Client: The target is probable chemoreceptor glutamine deamidase CheD 2, from Leptospira interrogans serogroup Icterohaemorrhagiae serovar copenhageni.

Target sequence: MLTKGSKVVNVGIADMQGAQSPEILRTTLGSCIGVVFYAPDKKIGAMAHFMLSKDPSGKDSQKNPFKYAETAIPLLIKKMNEMGCNPGEYSVRLFGGASMFKGVQSSFLQNIGEQNILTARAILEQSKIPLILEDVGGNDGRTISLYLDDGRVLLKKGGFEKYLYKVR

Starting minibinder: MKEYTEKEIEEIVLEMLSSENMKEYQKQIDEAYKEAKEKASGKGVNKEFKKIMNKVSEKFLEKKEKEKNQ

Modelled complex:
Amino acid sequence: MLTKGSKVVNVGIADMQGAQSPEILRTTLGSCIGVVFYAPDKKIGAMAHFMLSKDPSGKDSQKNPFKYAETAIPLLIKKMNEMGCNPGEYSVRLFGGASMFKGVQSSFLQNIGEQNILTARAILEQSKIPLILEDVGGNDGRTISLYLDDGRVLLKKGGFEKYLYKVR
Amino acid sequence: MKEYTEKEIEEIVLEMLSSENMKEYQKQIDEAYKEAKEKASGKGVNKEFKKIMNKVSEKFLEKKEKEKNQ
């Protein structure tokens, strides 16, 4: 149930927000990845919107840690802990990573979505945080809204929308 | 006219596709590639596409700057 007056907080590209009930976190995803952390018993969560997998030089990821999966995910873990969650109390869901261009065969716009999906999975596995749901890939962009009241995600994709209730 | 690197254009495109106008930008990029194919052949398509995308990127950044100043 959505109550009137619930605050919607938009999570922009290369950014992160933590939140708690009754807030709503929202982001719009093309080839970028939206990562959702949620602790059902405490009704606390975080959302990040990262663009790229890794920064080989390390210089840009120092300045823009939420731009890259490799630096963003450890900071999301830290954020959840700062908000009062312990390990094992939260899980992760992934969204995005679409291939957004029909027929374009350009060397500099190919495969960003697929690489983002693969890297995000690897980093989450390495961090031993449960990845409980994915809605990734395909050719359509997504808008996702995380409702901290119960952890459901409203997914809008390809002219359709549905609630995803798996939170653990 | 500012000339953007391929990496800069890629990141601008990722930003365009993270906006509420994502479908319009997706269409603009598809049309830019179609235009490149009409103007060039073989390896020249990629060079022409980059040239067109440089203009698209500049217009996007200019629009963002105007909206920021309102």
């Amino acid at each position: 149930m959505l109550t009137k007056g619930s605050k919607v907080v938009n999570v922009g590209i290369a950014d992160m927000q933590g939140a708690q009930s009754p807030e709503i976190l929202r982001t719009t995803l093309g080839s970028c990845i939206g990562v959702v952390f949620y602790a059902p018993d405490k009704k606390i969560g975080a959302m990040a919107h990262f663009m790229l997998s890794k920064d080989p030089s390390g210089k840009d990821s120092q300045k823009n840690p939420f731009k890259y999966a490799e630096t963003a995910i450890p900071l999301l873990i830290k954020k959840m802990n700062e908000m009062g969650c312990n390990p094992g109390e939260y899980s992760v869901r992934l969204f995005g990573g679409a291939s957004m261009f029909k027929g374009v065969q350009s060397s500099f716009l190919q495969n960003i979505g697929e690489q983002n999906i693969l890297t995000a999975r690897a980093i989450l596995e390495q961090s031993k945080i449960p990845l409980i749901l994915e809605d990734v890939g395909g050719n359509d962009g997504r808008t996702i809204s995380l409702y901290l009241d119960d952890g459901r995600v409203l997914l809008k994709k390809g002219g359709f929308e549905k609630y995803l209730y798996k939170v653990r | 006219m500012k000339e953007y690197t391929e990496k800069e254009i890629e990141e601008i495109v990722l930003e365009m596709l993270s906006s509420e106008n994502m479908k319009e930008y997706q269409k603009q990029i598809d049309e830019a590639y179609k235009e490149a194919k009409e103007k060039a052949s073989g390896k020249g398509v990629n060079k022409e596409f980059k040239k067109i995308m440089n203009k698209v990127s500049e217009k996007f950044l200019e629009k963002k700057e105007k909206e920021k100043n309102q």

Consultant: All structures here are predicted, and effects on binding are computed from them rather than measured.

Client: What happens when the binder takes S19T and D30N together?

Consultant: This mutant is predicted to bind better and becomes the incumbent, the design that further changes build on and are compared with. Before and after, loop position 19 only grazes target T28, and position 30 in helix 2 grazes target F101 and V104. Elsewhere, binder E6 and N46 gain hydrogen bonds to target S107. Neither change can be credited alone.

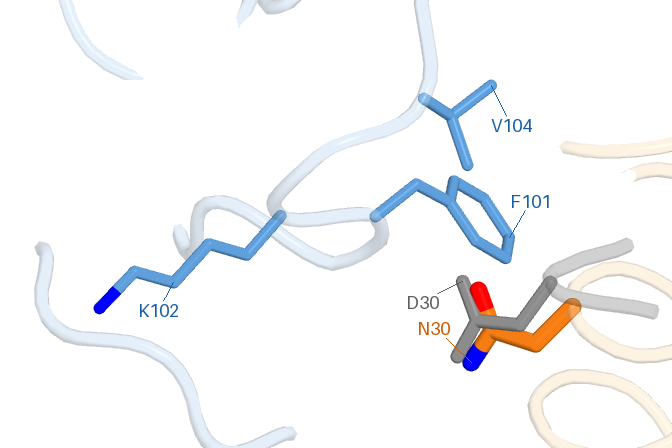
D30N beside target F101, K102 and V104, with the old side chain gray, the new one orange and target residues blue. The close-ups each come from a single predicted structure, whose polar contacts are dashed; the discussion ignores those that don't recur across predictions.

Client: And N69K, at the end of helix 3?

Consultant: Predicted binding is about the same, so the incumbent stays. Neither asparagine nor lysine keeps a lasting contact with the target from there.

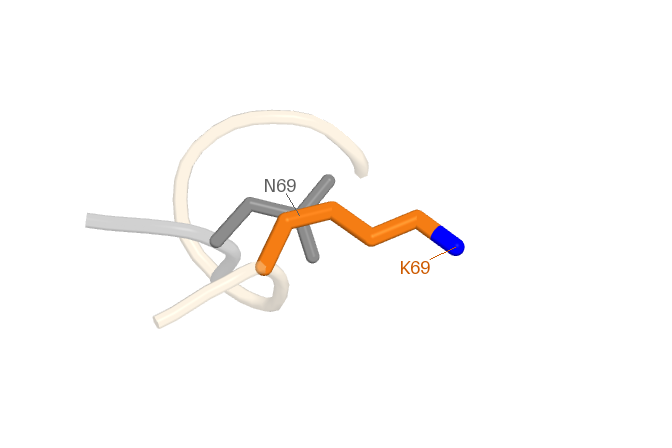
N69K, with the old binder overlaid on the new pose and no target residue near enough to draw.

Client: What about I29W in helix 2?

Consultant: That is expected to be a far weaker binder. Both side chains rest against target F101, but binder V13 and E15 lose their respective contacts with target L109 and I13. The bulky indole may shift the binder where isoleucine fits neatly.

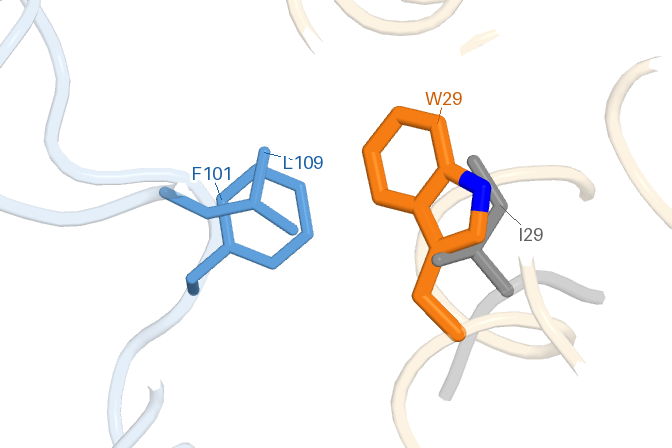
I29W with target F101 and L109.

Client: How does Q26E fare, in the same helix?

Consultant: It is predicted to bind worse. Glutamine touches target F101 and hydrogen-bonds to the backbone of target M100, whereas glutamate merely lies against M100. An amide can donate a hydrogen bond and a charged carboxylate cannot, which probably explains the loss.

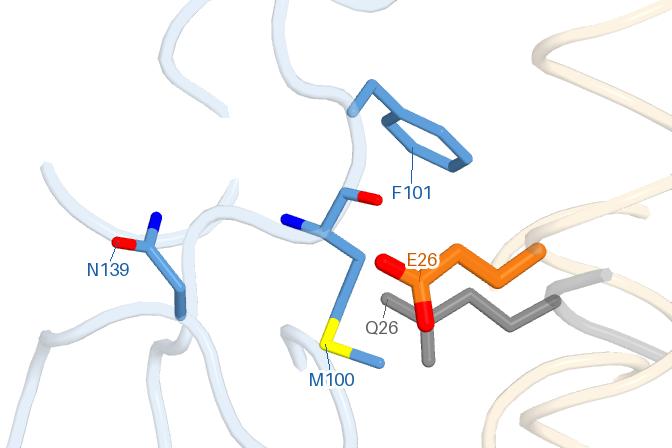
Q26E near target M100, F101 and N139.

Client: What does S18R do in helix 1?

Consultant: The mutant is predicted to bind far worse. Serine sits against target I13 and hydrogen-bonds to target H49, while with arginine the binder cannot be placed reliably at all. Presumably the site lacks room for a long, charged side chain.

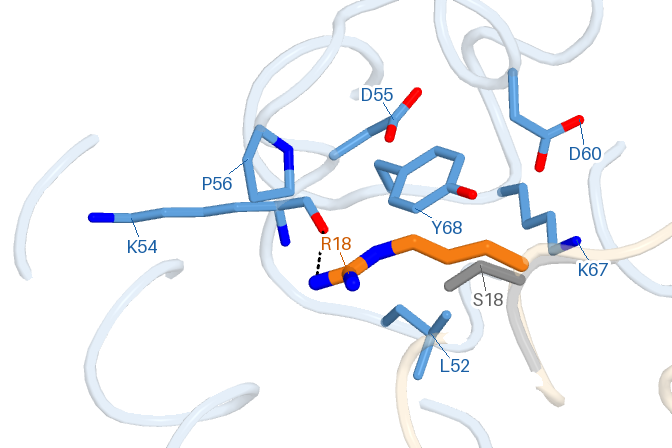
S18R, with the old binder overlaid on the new pose and target residues including D60, K67 and Y68.

Client: And E6D, early in helix 1?

Consultant: This is expected to be a slightly stronger binder, and it becomes the incumbent. Aspartate keeps the hydrogen bond to target S107 and the contact with target F108, and also nestles against S107. The shorter side chain may hold the same charge more snugly against this loop.

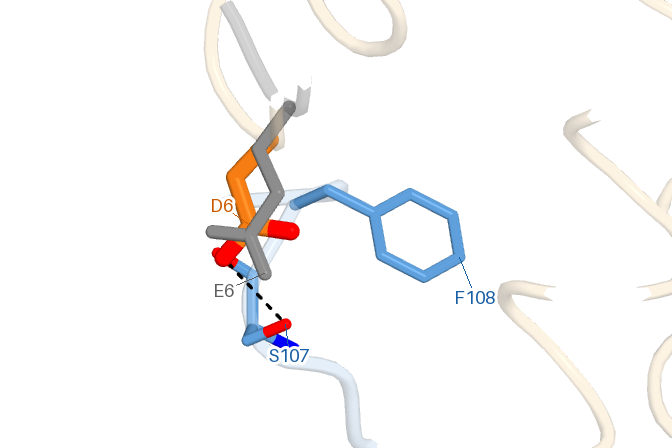
E6D beside target S107 and F108.

Client: How about M53F in helix 3?

Consultant: A far weaker binder is expected. Methionine leans on target F108, but phenylalanine finds no stable partner, and binder D6 lets go of target S107. A flexible chain can apparently reach where a rigid ring cannot.

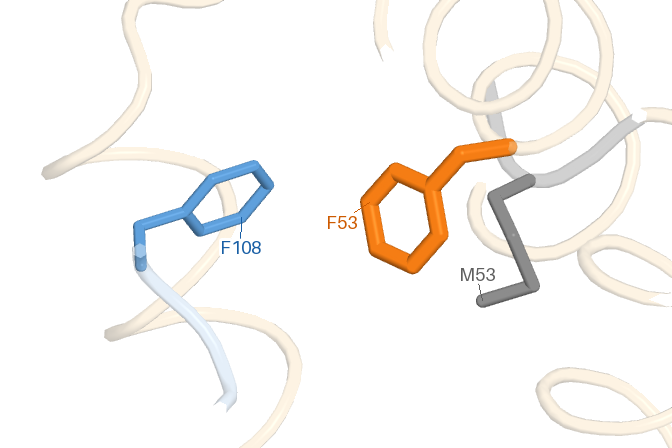
M53F with target F108.

Client: What if D6K reverses the charge at position 6?

Consultant: It is predicted to bind worse. Lysine retains aspartate's contacts with target S107 and F108, hydrogen bond included, so the local contacts don't explain it. Farther off, binder M22 parts from target T28 and M100, which might contribute.

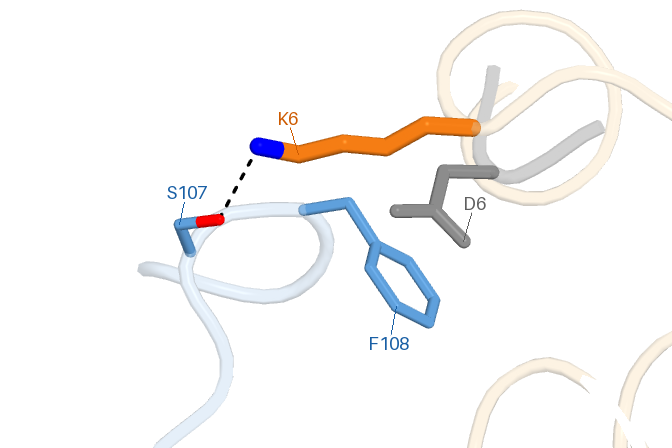
D6K next to target S107 and F108.

Client: What comes of E10L in helix 1?

Consultant: The mutant is predicted to bind slightly better and takes over as incumbent. Glutamate only brushes target F108, Q110 and I112; leucine brushes those and target L52. With no firm new contact, the benefit may come from replacing a charge beside largely hydrophobic neighbours.

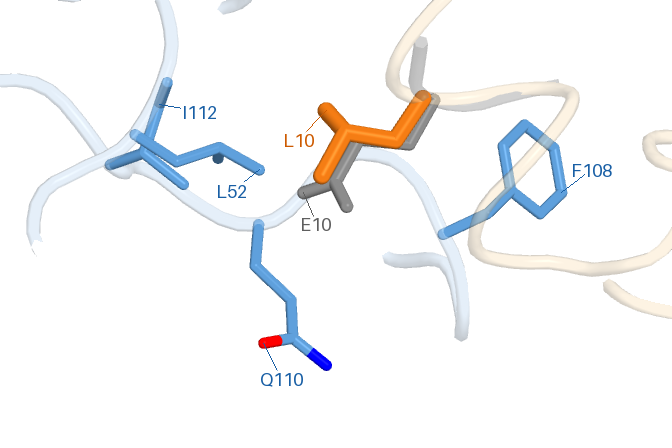
E10L among target L52, F108, Q110 and I112.

Client: And K50V in helix 3?

Consultant: That one is expected to be a weaker binder. Both residues touch target F108, but contacts vanish between binder D6 and target S107, and between binder V13 and target L109. Short, branched valine may support this loop less well than lysine's long stem, and it is also less suited to helices.

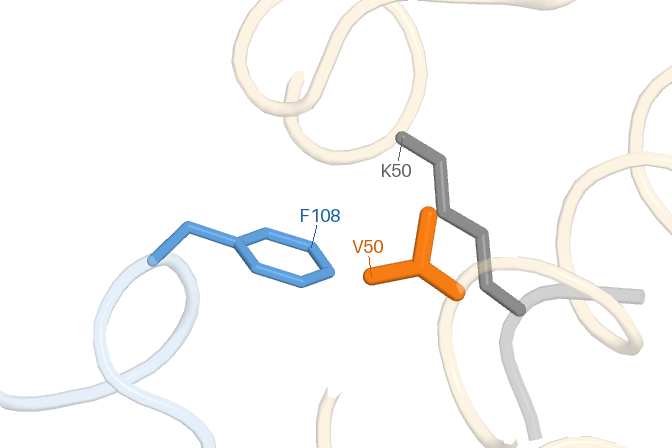
K50V beside target F108.

Client: What is the prediction for Y33M in helix 2?

Consultant: It is predicted to bind worse. Methionine preserves the contact with target V104 but loses tyrosine's hydrogen bond to the backbone of target Q105. That suggests the hydroxyl matters alongside the hydrophobic ring.

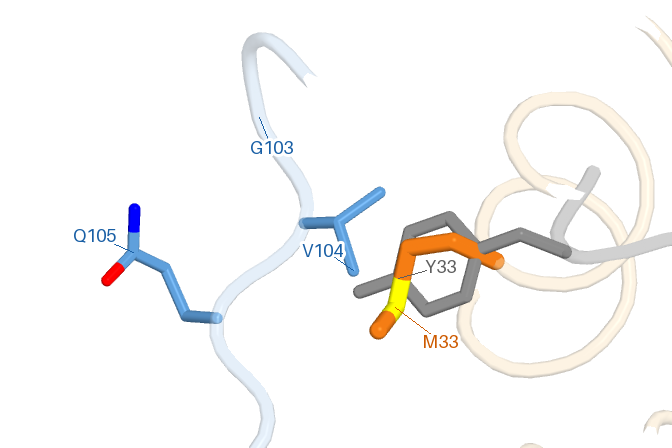
Y33M with target G103, V104 and Q105.

Client: How does L17W compare, in helix 1?

Consultant: It is expected to bind about as well as the incumbent, which stays. Like leucine, tryptophan lies against target M100 and F101, and it adds contact with target S31 and a backbone-to-backbone hydrogen bond with target G30. Losses elsewhere, including binder V13's contact with target F101, may offset this.

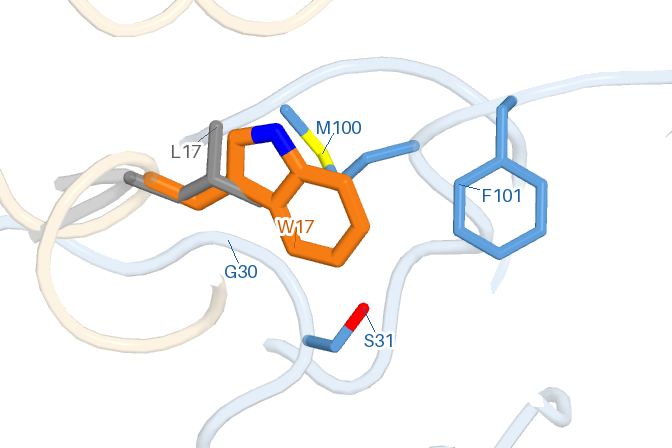
L17W among target G30, S31, M100 and F101.

Client: What about D6E together with L14Y, both in helix 1?

Consultant: The pair is predicted to bind worse. Tyrosine keeps leucine's contacts with target C32, M51 and I112, reaches target S31 and F101, and hydrogen-bonds to the I112 backbone. Glutamate still touches target F108 but loses S107, and binder S18 slips off target I13. The larger ring may displace the helix, though the two effects can't be separated here.

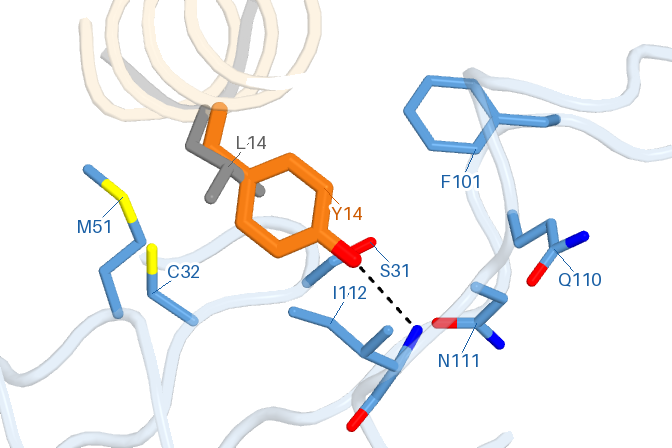
L14Y with target residues including C32, M51, F101 and I112.

Client: And S18R combined with K50V?

Consultant: This mutant is expected to be a far weaker binder. In the incumbent, S18 meets target I13 and H49 and K50 meets target F108, but the mutant has no trustworthy placement to compare. S18R alone has that effect too, so arginine is the likely main cause.

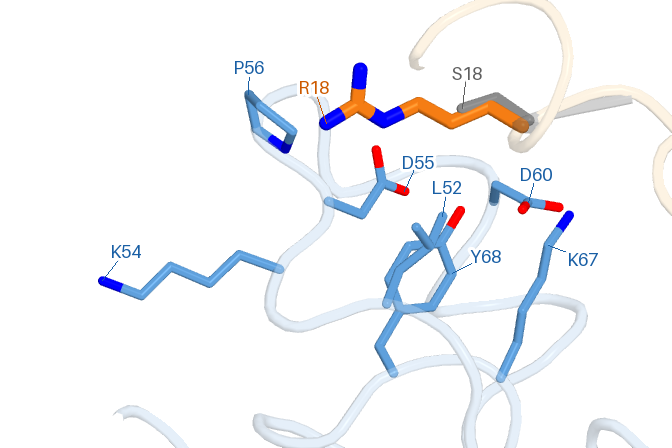
S18R in the double mutant, with the old binder overlaid on the new pose and target residues including L52, D60 and Y68.

Client: What happens with I9W in helix 1?

Consultant: It is predicted to bind far worse. Isoleucine touches target F108, and tryptophan reaches target L109 as well, yet binder V13 loses target F101 and binder D6 loses target S107. The extra bulk plausibly disturbs the fit of the surrounding helix.

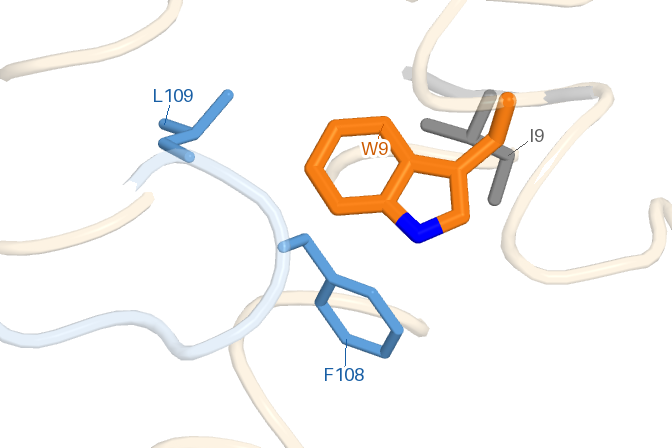
I9W next to target F108 and L109.

Client: How does D6F do?

Consultant: A weaker binder is expected. Phenylalanine stays against target F108 but gives up S107, having no side-chain group to hydrogen-bond with it. Binder L14 also loses target C32. Taken with the glutamate and lysine results, this suggests a preference for a short, acidic residue here.

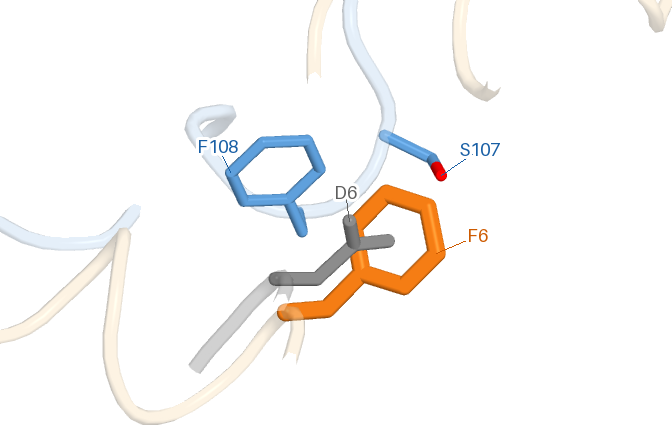
D6F near target S107 and F108.

Client: And N46E in helix 3?

Consultant: Predicted binding is essentially unchanged, and the incumbent stands. Glutamate keeps both of asparagine's hydrogen bonds to target S107, one of them to its backbone, and trades contact with target S106 for F108. Binder D6 loses its bond to S107 at no evident net cost, so that bond alone is unlikely to decide outcomes.

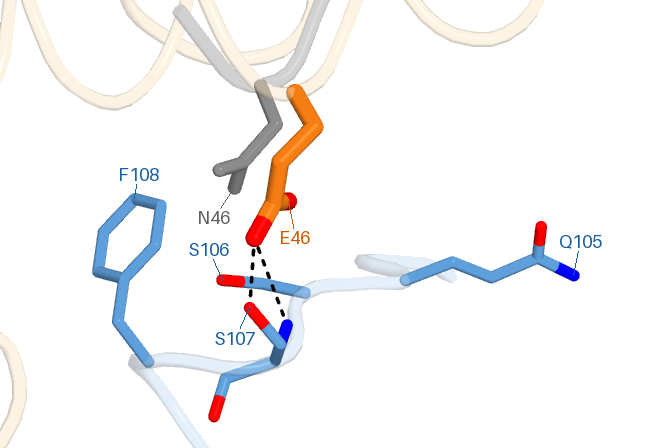
N46E with target Q105, S106, S107 and F108.

Client: Which design ranks best overall?

Consultant: The one carrying E6D, E10L, S19T and D30N. It is predicted to bind far better than the start, with moderate confidence in the modelled interface.

Its sequence: MKEYTDKEILEIVLEMLSTENMKEYQKQINEAYKEAKEKASGKGVNKEFKKIMNKVSEKFLEKKEKEKNQ

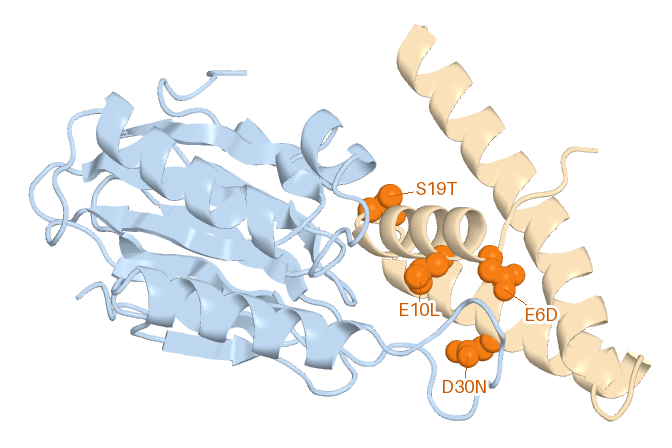
The whole final complex, with the target pale blue, the binder pale orange and side chains that differ from the start as orange spheres.

Client: So what does this target want from a binder?

Consultant: The predictions favor moderately sized hydrophobic side chains against the target's loops. In helix 1, binder I9, V13, L14 and L17 cover target C32, M51, M100, F101, F108, L109 and I112. Binder I29 meets target F101, while binder F49, M53 and the long K50 gather around target F108.

Around that core, they favor well-placed hydrogen bonds: a small serine at binder position 18 for target H49, an amide at 26 for the target M100 backbone, tyrosine at 33 for the target Q105 backbone, and asparagine or glutamate at 46 for target S107. At the binder's edges, aspartate at 6 and leucine at 10 each bring a slight predicted gain, and T19 with N30 is favored as a pair.

The predictions argue most strongly against tryptophan at binder positions 9 or 29, arginine at 18 and phenylalanine at 53, and also against lysine or phenylalanine at 6, glutamate at 26, methionine at 33 and valine at 50. Even at 17, where tryptophan is tolerated, extra bulk and extra contacts bring no expected gain in binding.